# Reading a nanobody interface on a MazZ-domain protein

The target is a dATP/dGTP diphosphohydrolase MazZ domain-containing protein, and the sequence used may be just one domain of it. The site is helical, with exposed hydrophobic side chains among acidic and basic ones.

Target sequence: MKQEFYDLAKKIADWHTVTFKDADKAGQLLKLDEEFDEWRAETADPEKQITELADCFIVAAALWFRFEAAIGMFTCKAIVKHCADADGELYDAIQKKMTINFNRSWKKQANGSYHH

Starting nanobody: QVQLQESGGGLVQPGGSLRLSCAASGDLSDKAIVGWYRQAPGHQRELVAVKITSAITEYTESVKGRFTISRDNARKMVYLQMNSLKPEDTAVYYCNAQEVYRRGGKAESYDYWGQGTQVTVSS

Backbone model:
Amino acid sequence: MKQEFYDLAKKIADWHTVTFKDADKAGQLLKLDEEFDEWRAETADPEKQITELADCFIVAAALWFRFEAAIGMFTCKAIVKHCADADGELYDAIQKKMTINFNRSWKKQANGSYHH
Amino acid sequence: QVQLQESGGGLVQPGGSLRLSCAASGDLSDKAIVGWYRQAPGHQRELVAVKITSAITEYTESVKGRFTISRDNARKMVYLQMNSLKPEDTAVYYCNAQEVYRRGGKAESYDYWGQGTQVTVSS
């Protein structure tokens, strides 16, 4: 797996730790299952499939680095492998989603309130 | 509940092949994440192969290209085809399945393990 995906997964997990202090491994596993259901439902549009796999990667990254689960690492690697030549599109989709998430997290902490 | 039972282990020469089978009894979800783990004497149990979806699989580096995980949902079977076996592959191999459910608004996860099957690769 390319270093850029490894670095991105670590940043996602750091963000996840700060943003969702009450999260646990079982909840993250359930979220992963739900995101894969969405990916499986999207069978006709390759661009939408990559967007759904980006969601799966974000969830698995926290499993990997925050919750120290081997399944998180294997899932991230498997998603990148599945995308093969389209891993550039996967990376861009993850970055887009995380840019929104990072900005939302900064807004919440600056205001001192939990909304969303 | 779900019970897992492995079979197909044994003694094999280096370079040989074995096919491990894991039979699931009970109502294991077709969405369950299934995998094979192994534990050699003096080592921690390690993940060998995982099948997250029908299209998404991954392997530990030392077995890539040699091992293949597969699943038959209709027969409630999980398989591990092991080719080009090496002495380093000697271990007890365990079948695993993971399910998650929402109960009362909380996520609950369940892990199911088989009893293990011994694989010995020696001259």

Numbering runs sequentially along each chain, without an antibody numbering scheme. All structures and effects described here are computed predictions and may not reflect real binding.

One part of the site runs from target A26 to R40, the other from A70 to H82. The binder's CDR3 lies over target A26, L29 and L30, while CDR2 reaches across from target F36 and W39 to F74, A78 and K81. Salt bridges join binder K31 to target D33 and D37, binder E58 to target K81, and binder R102 to target E34.

Every swap is in the binder. Each mutant is built on, and compared with, the best design so far: the incumbent.

## 1. T53D/Y59F

The predicted effect of T53D/Y59F on binding is neutral. In CDR2, T53 packs against target F36 and W39. Aspartate keeps W39 and forms a salt bridge with target R40, but gives up F36, so gain and loss may cancel. Position 59 stays peripheral. Neither swap is kept.

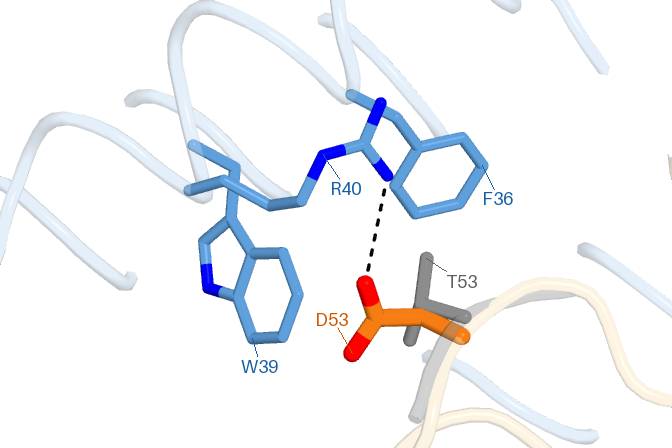
T53D beside target F36, W39 and R40, with the old side chain gray, the new one orange and target residues blue. Throughout, dashed lines are the polar contacts of just the one model drawn; the text goes by what most predictions agree on, which may be fewer bonds.

## 2. E58V/Y59W/V100I/A107F

Introduced into this binder, E58V/Y59W/V100I/A107F is a large predicted setback. No reliable pose emerges, so we can reason only from the old contacts. Valine cannot replace the salt bridge from E58 to target K81, and larger side chains at 100 and 107 may crowd CDR3 against target L30. The starting design remains the incumbent.

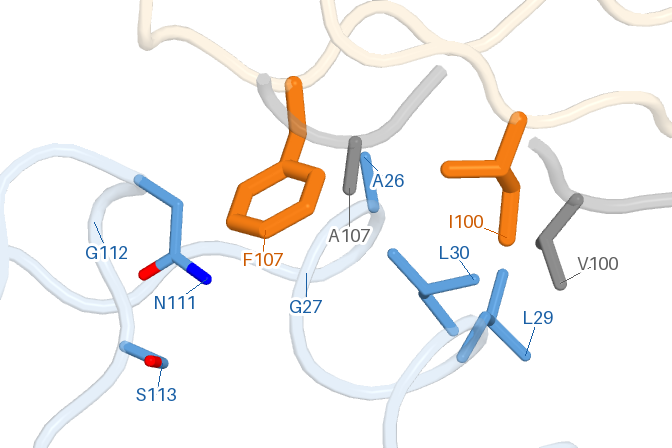
A107F and V100I near target A26, G27, L29 and L30.

## 3. K31N/I52Q

Mutant K31N/I52Q has lower predicted affinity than the incumbent. In CDR1, asparagine removes a positive charge close to target R40, but also forfeits the salt bridges to target D33 and D37. In CDR2, polar Q52 keeps isoleucine's contact with target F36 and loses T75. Either loss could matter, and both swaps are dropped.

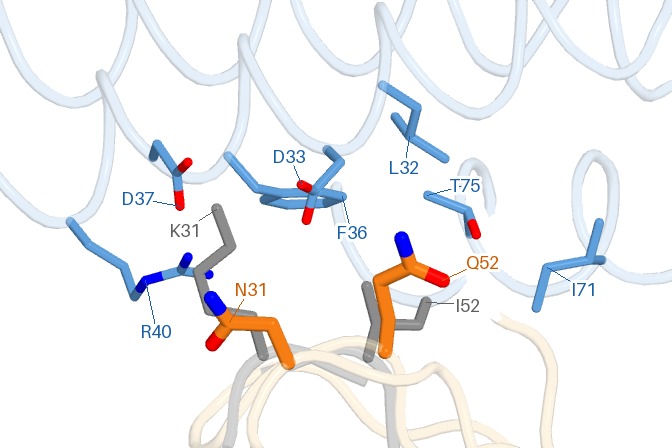
I52Q and K31N with target D33, F36, D37, R40 and T75.

## 4. Y59L

The effect of Y59L on modelled binding is neutral. Tyrosine and leucine alike only graze target F74, which suggests that the interface needs neither the ring nor its hydroxyl. The incumbent keeps Y59.

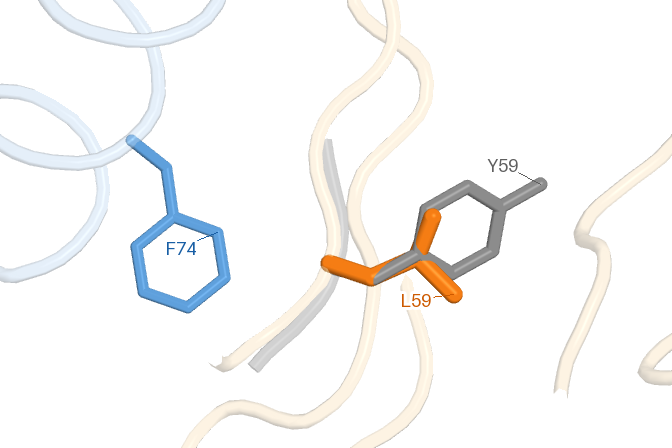
Y59L next to target F74.

## 5. K31Y/Y59F/V100L/R102I

K31Y/Y59F/V100L/R102I is expected to be a major setback for binding, and its placement on the target is uncertain. Binder K31 and R102 face the acidic run of target D33, E34 and D37. Removing both charges plausibly leaves those acids without partners, though reshaping V100 could contribute. Nothing is carried forward.

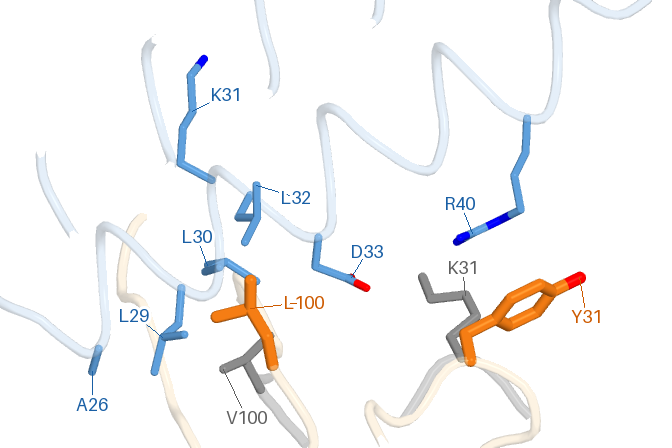
V100L and K31Y, laid onto the earlier design's pose, near target L29, L30, D33 and R40.

## 6. I56L

Mutant I56L has far higher predicted affinity than the incumbent. This CDR2 isoleucine packs against target W39, A78 and H82. Leucine keeps them all and also reaches target F36 and I79.

The two side chains are isomers, but leucine branches one carbon farther from the backbone. That shape probably carries its methyl groups deeper into the hydrophobic recess between the helices. Because the swap is made alone, it earns the credit, and this mutant becomes the incumbent.

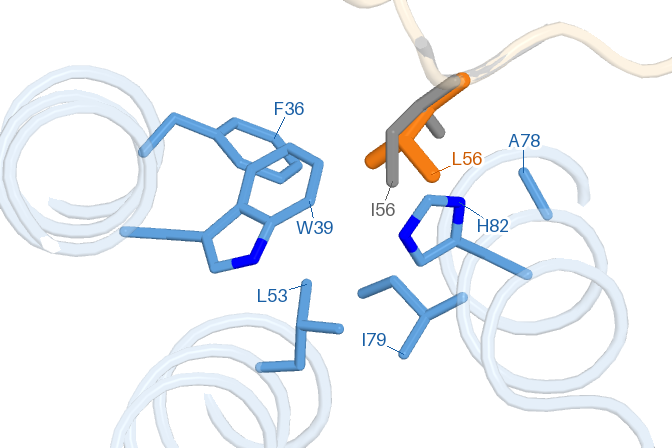
I56L among target F36, W39, L53, A78, I79 and H82.

## 7. Y59L

On the new incumbent, the predicted effect of Y59L is again neutral. Position 59 still only brushes target F74, with either side chain. The swap is not kept.

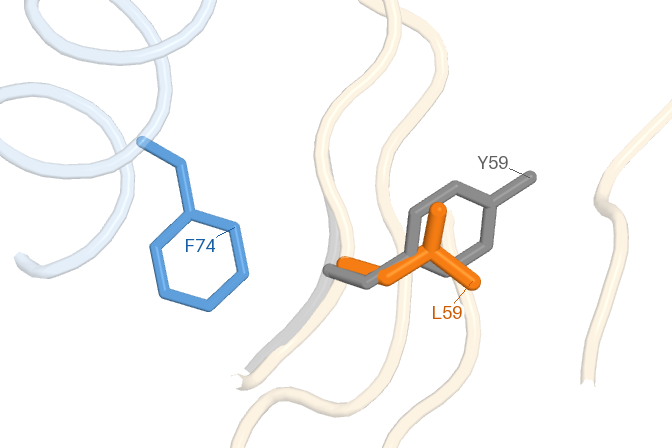
Y59L alongside target F74.

## 8. A55S/T57A/V100D/A107T

Introduced together, A55S/T57A/V100D/A107T are a severe setback for predicted binding, leaving no dependable pose. V100D is a natural suspect: it replaces a nonpolar group resting on target L29 and L30 with a negative charge beside target D33. The other swaps cannot be cleared, however, and all are discarded.

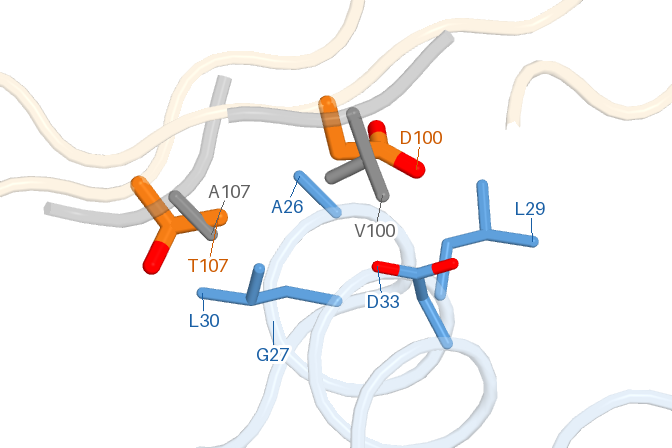
V100D and A107T near target A26, L29, L30 and D33.

## 9. T57Y/Y59V

For T57Y/Y59V, computed affinity is higher than the incumbent's. Position 57 retains its backbone hydrogen bond to target K81, and tyrosine now packs against that lysine too. An aromatic ring suits the hydrocarbon stem of lysine. V59 remains at the fringe of target F74, so Y57 is the likelier cause, although it is not tested alone. Both swaps enter the incumbent.

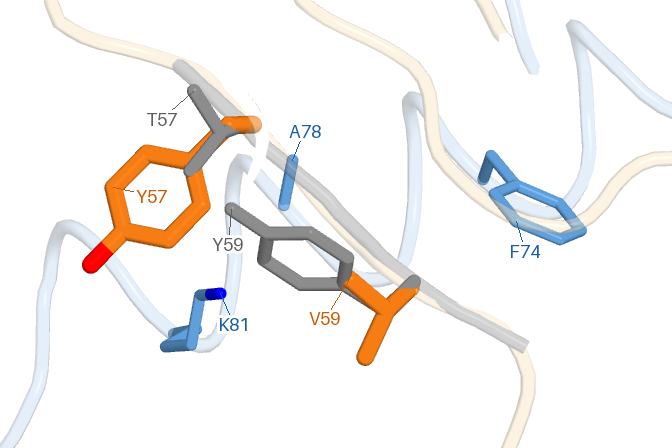
T57Y and Y59V with target F74, A78 and K81.

## 10. I52T/R102L

The effect of I52T/R102L on binding is predicted to be detrimental. Threonine at 52 holds target F36 but loses T75, as glutamine did. In CDR3, L102 still packs against target L30 but cannot pair with E34, and binder V100 loses its contact with target D33. Packing and charge change together, so we cannot divide the blame. The incumbent stands.

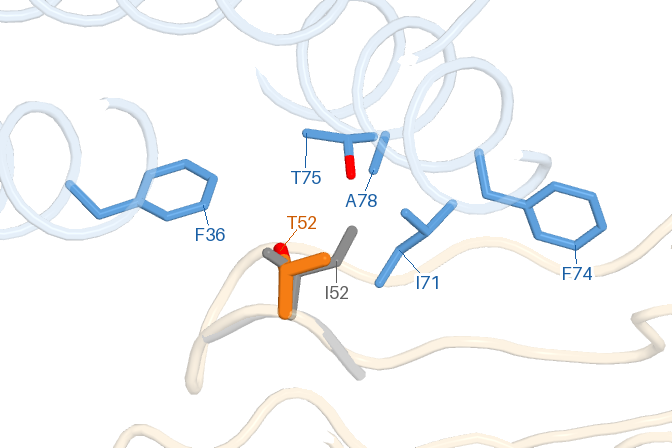
I52T with target F36, I71, F74, T75 and A78.

## 11. T53A/L56M/V100M/R102F

In this binder, T53A/L56M/V100M/R102F is a large setback for modelled binding. A53 loses threonine's packing on target F36 and W39. M56 reaches target L53 but leaves A78, while M100 keeps valine's partners. F102 retains target L30 without the salt bridge to E34, and binder Q98 loses target L29. Keeping the side chains hydrophobic apparently does not make up for these losses, and the mutant is set aside.

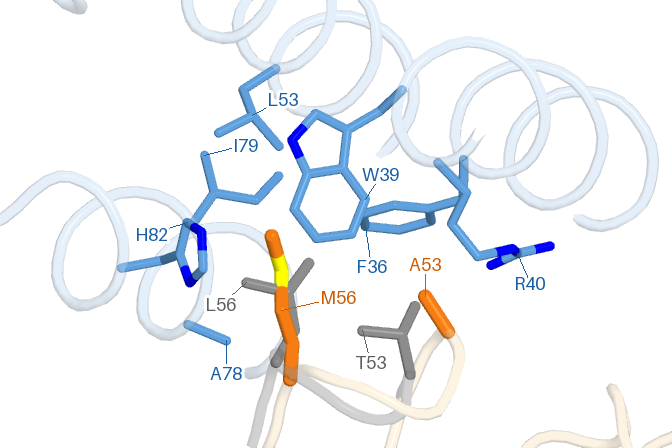
L56M and T53A among target F36, W39, R40, L53, A78 and I79.

## 12. L56N/E58Q

Mutant L56N/E58Q has far lower expected affinity than the incumbent, and its pose is unresolved. Both swaps roughly preserve size while changing chemistry. Asparagine would put a polar amide into the recess by target F36 and I79, and glutamine lacks the charge that pairs with target K81. Either could be costly, and neither is kept.

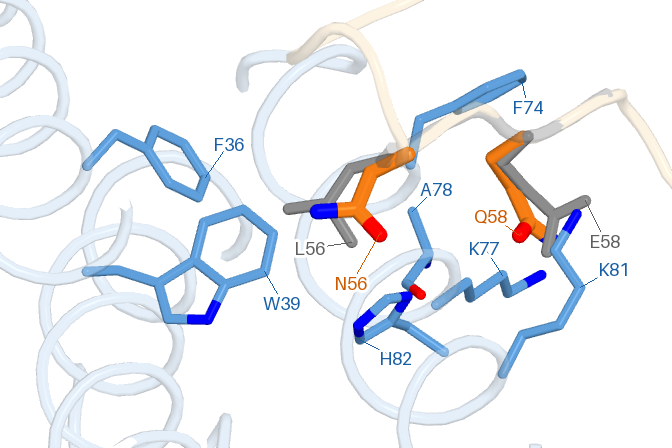
L56N and E58Q, laid onto the earlier design's pose, near target F36, W39, F74 and K81.

## 13. I52P/A55I/V59L/S109T

The predicted effect of I52P/A55I/V59L/S109T on binding is favorable. Proline preserves the contacts of I52 with target F36 and T75, and may stiffen CDR2. I55 packs against target W39, which alanine was only skimming. In CDR3, T109 likewise firms up a marginal contact with target A26, while L59 stays peripheral. Added nonpolar contact is a reasonable explanation, but no swap is isolated. All four pass into the new incumbent.

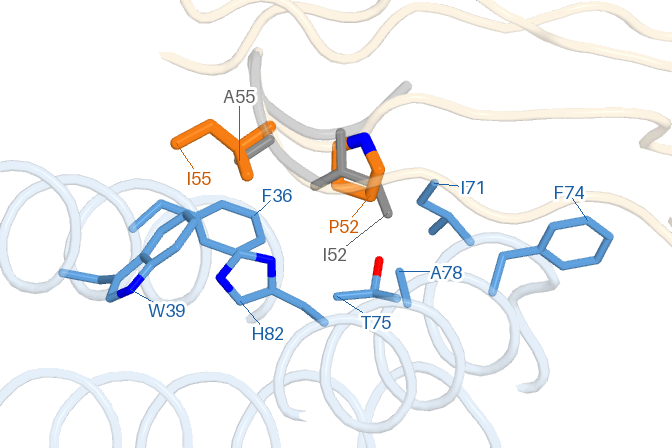
I52P and A55I with target F36, W39, T75 and H82.

## 14. Y57S/E58G/L59I/R102G

Y57S/E58G/L59I/R102G is predicted to set binding back sharply. S57 loses both the packing and the backbone hydrogen bond to target K81. G58 gives up the salt bridge to that lysine and the packing on target F74, K77 and A78. G102 loses target E34 and hardly reaches L30, while I59 changes little. Stripping side chains from both loops probably removes too much of the interface, and the incumbent is unchanged.

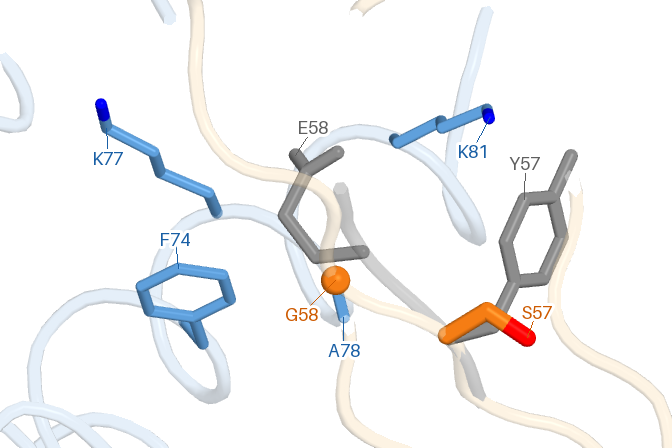
E58G and Y57S beside target F74, K77, A78 and K81.

## 15. T109V

Mutant T109V is similar to the incumbent in predicted affinity. Replacing the hydroxyl with a methyl keeps target A26 and adds L29. An extra contact need not be an improvement, and the contacts alone do not explain why this one brings none. T109 stays.

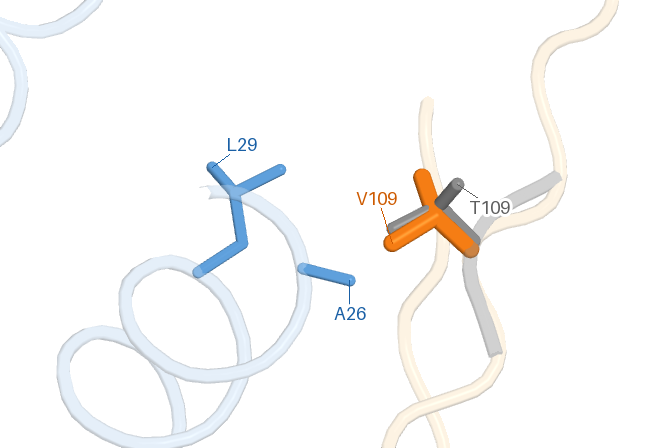
T109V with target A26 and L29.

## 16. Y57N/E58I

The computed effect of Y57N/E58I on binding is strongly detrimental, with no trustworthy pose. Both original residues engage target K81. Asparagine lacks the ring that lies against its stem, and isoleucine cannot pair with its charged tip. Losing both may undo this part of the interface. The swaps are dropped.

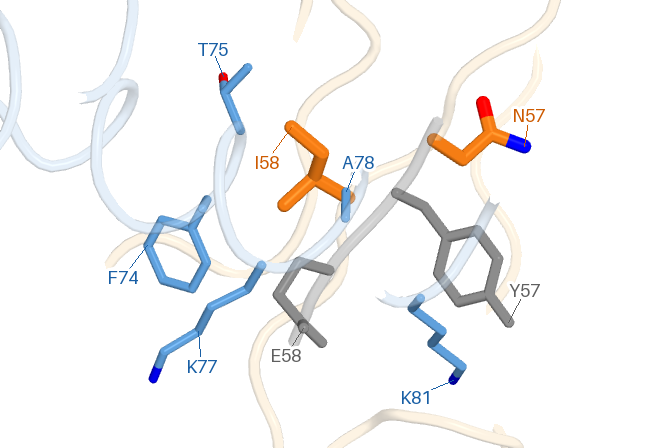
E58I and Y57N near target F74, K77, A78 and K81.

## 17. L56V/E58D/Y101L/R102K

Introduced into the incumbent, L56V/E58D/Y101L/R102K is a large predicted setback, and the complex cannot be modelled with confidence. The charges survive, but V56, D58 and K102 are all shorter than the residues they replace and may fall short of their partners. Y101 had only slight contact with target L30. Swaps that look conservative can still change reach, and none of these is retained.

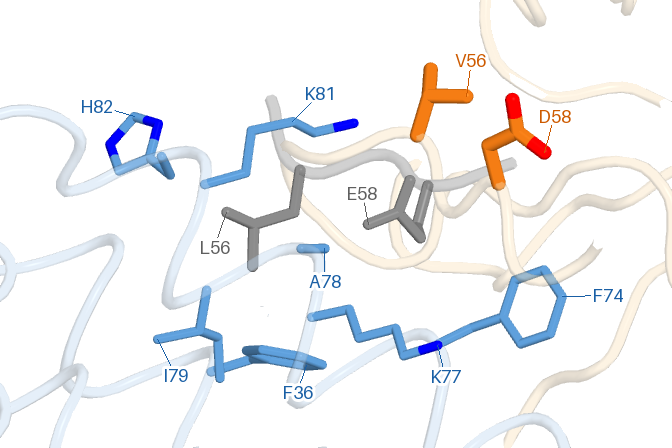
L56V and E58D, laid onto the earlier design's pose, near target F36, A78, I79 and K81.

## 18. I55P/E58L/R102G/A107Y

For I55P/E58L/R102G/A107Y, modelled affinity falls far below the incumbent's, and the pose is again uncertain. The side chains that pair with target K81 and E34 are both gone. Proline may also distort CDR2 beside target W39, and tyrosine may be too bulky against target A26 and L30. The causes cannot be separated, and the incumbent holds.

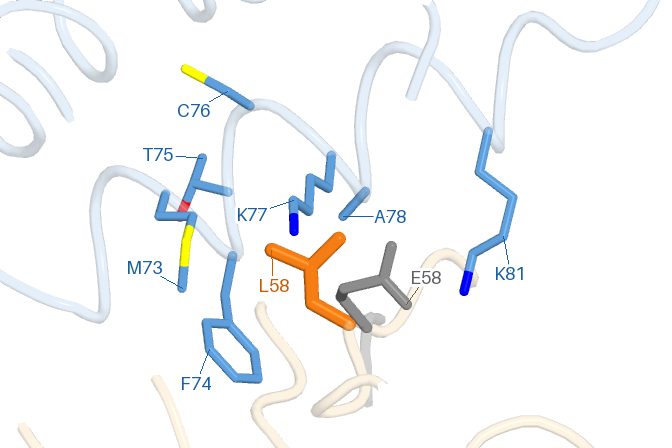
E58L, laid onto the earlier design's pose, near target F74, K77, A78 and K81.

## 19. I33M

The predicted effect of I33M on binding is neutral. In CDR1, methionine keeps isoleucine's contact with target I71 and extends to L32 and F36. Binder K31 also now packs against target R40. That meeting of like charges, or the cost of ordering a flexible methionine, might offset the added packing. I33 is retained.

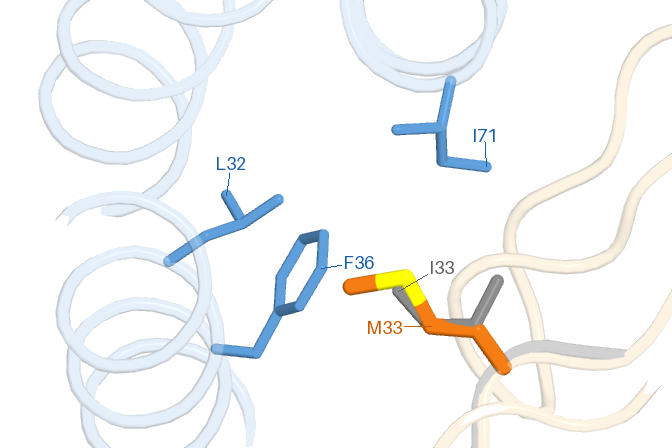
I33M with target L32, F36 and I71.

## What this target wants from a binder

The best design is mutant 13, which differs from the start by I52P/A55I/I56L/T57Y/Y59L/S109T. It is predicted to bind far better than the starting nanobody, with a confidently modelled interface.

Final nanobody: QVQLQESGGGLVQPGGSLRLSCAASGDLSDKAIVGWYRQAPGHQRELVAVKPTSILYELTESVKGRFTISRDNARKMVYLQMNSLKPEDTAVYYCNAQEVYRRGGKAETYDYWGQGTQVTVSS

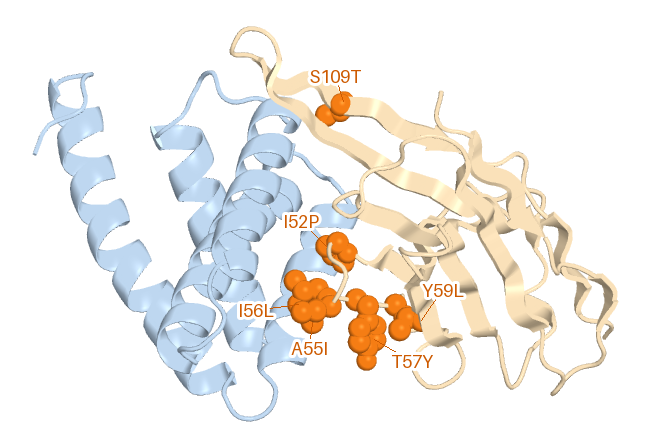
The whole final complex, with the target pale blue, the binder pale orange and side chains that differ from the start as orange spheres.

The predictions favor close nonpolar packing by CDR2. The clearest evidence is for leucine at binder position 56, between target F36, W39, A78, I79 and H82. With less certainty, they favor proline or isoleucine at 52 against target F36 and T75, isoleucine at 55 against target W39, and tyrosine at 57 along target K81. Binder I33, L47 and V50 cover the patch around target I71 and F74, while compact V100 and A107 sit against target L30.

They also favor keeping the charged partners: binder K31 for target D33 and D37, E58 for target K81, and R102 for target E34. Every mutant that alters one of these fares worse, although each carries other swaps too. Binder position 59 appears permissive, 109 accepts threonine or valine, and 33 accepts isoleucine or methionine.

On the same combined evidence, the changes to avoid are polar side chains at 52 or 56, a shorter side chain at 56, extra bulk or negative charge at 100, large rings at 107, and neutralizing or shortening the residues that form the salt bridges.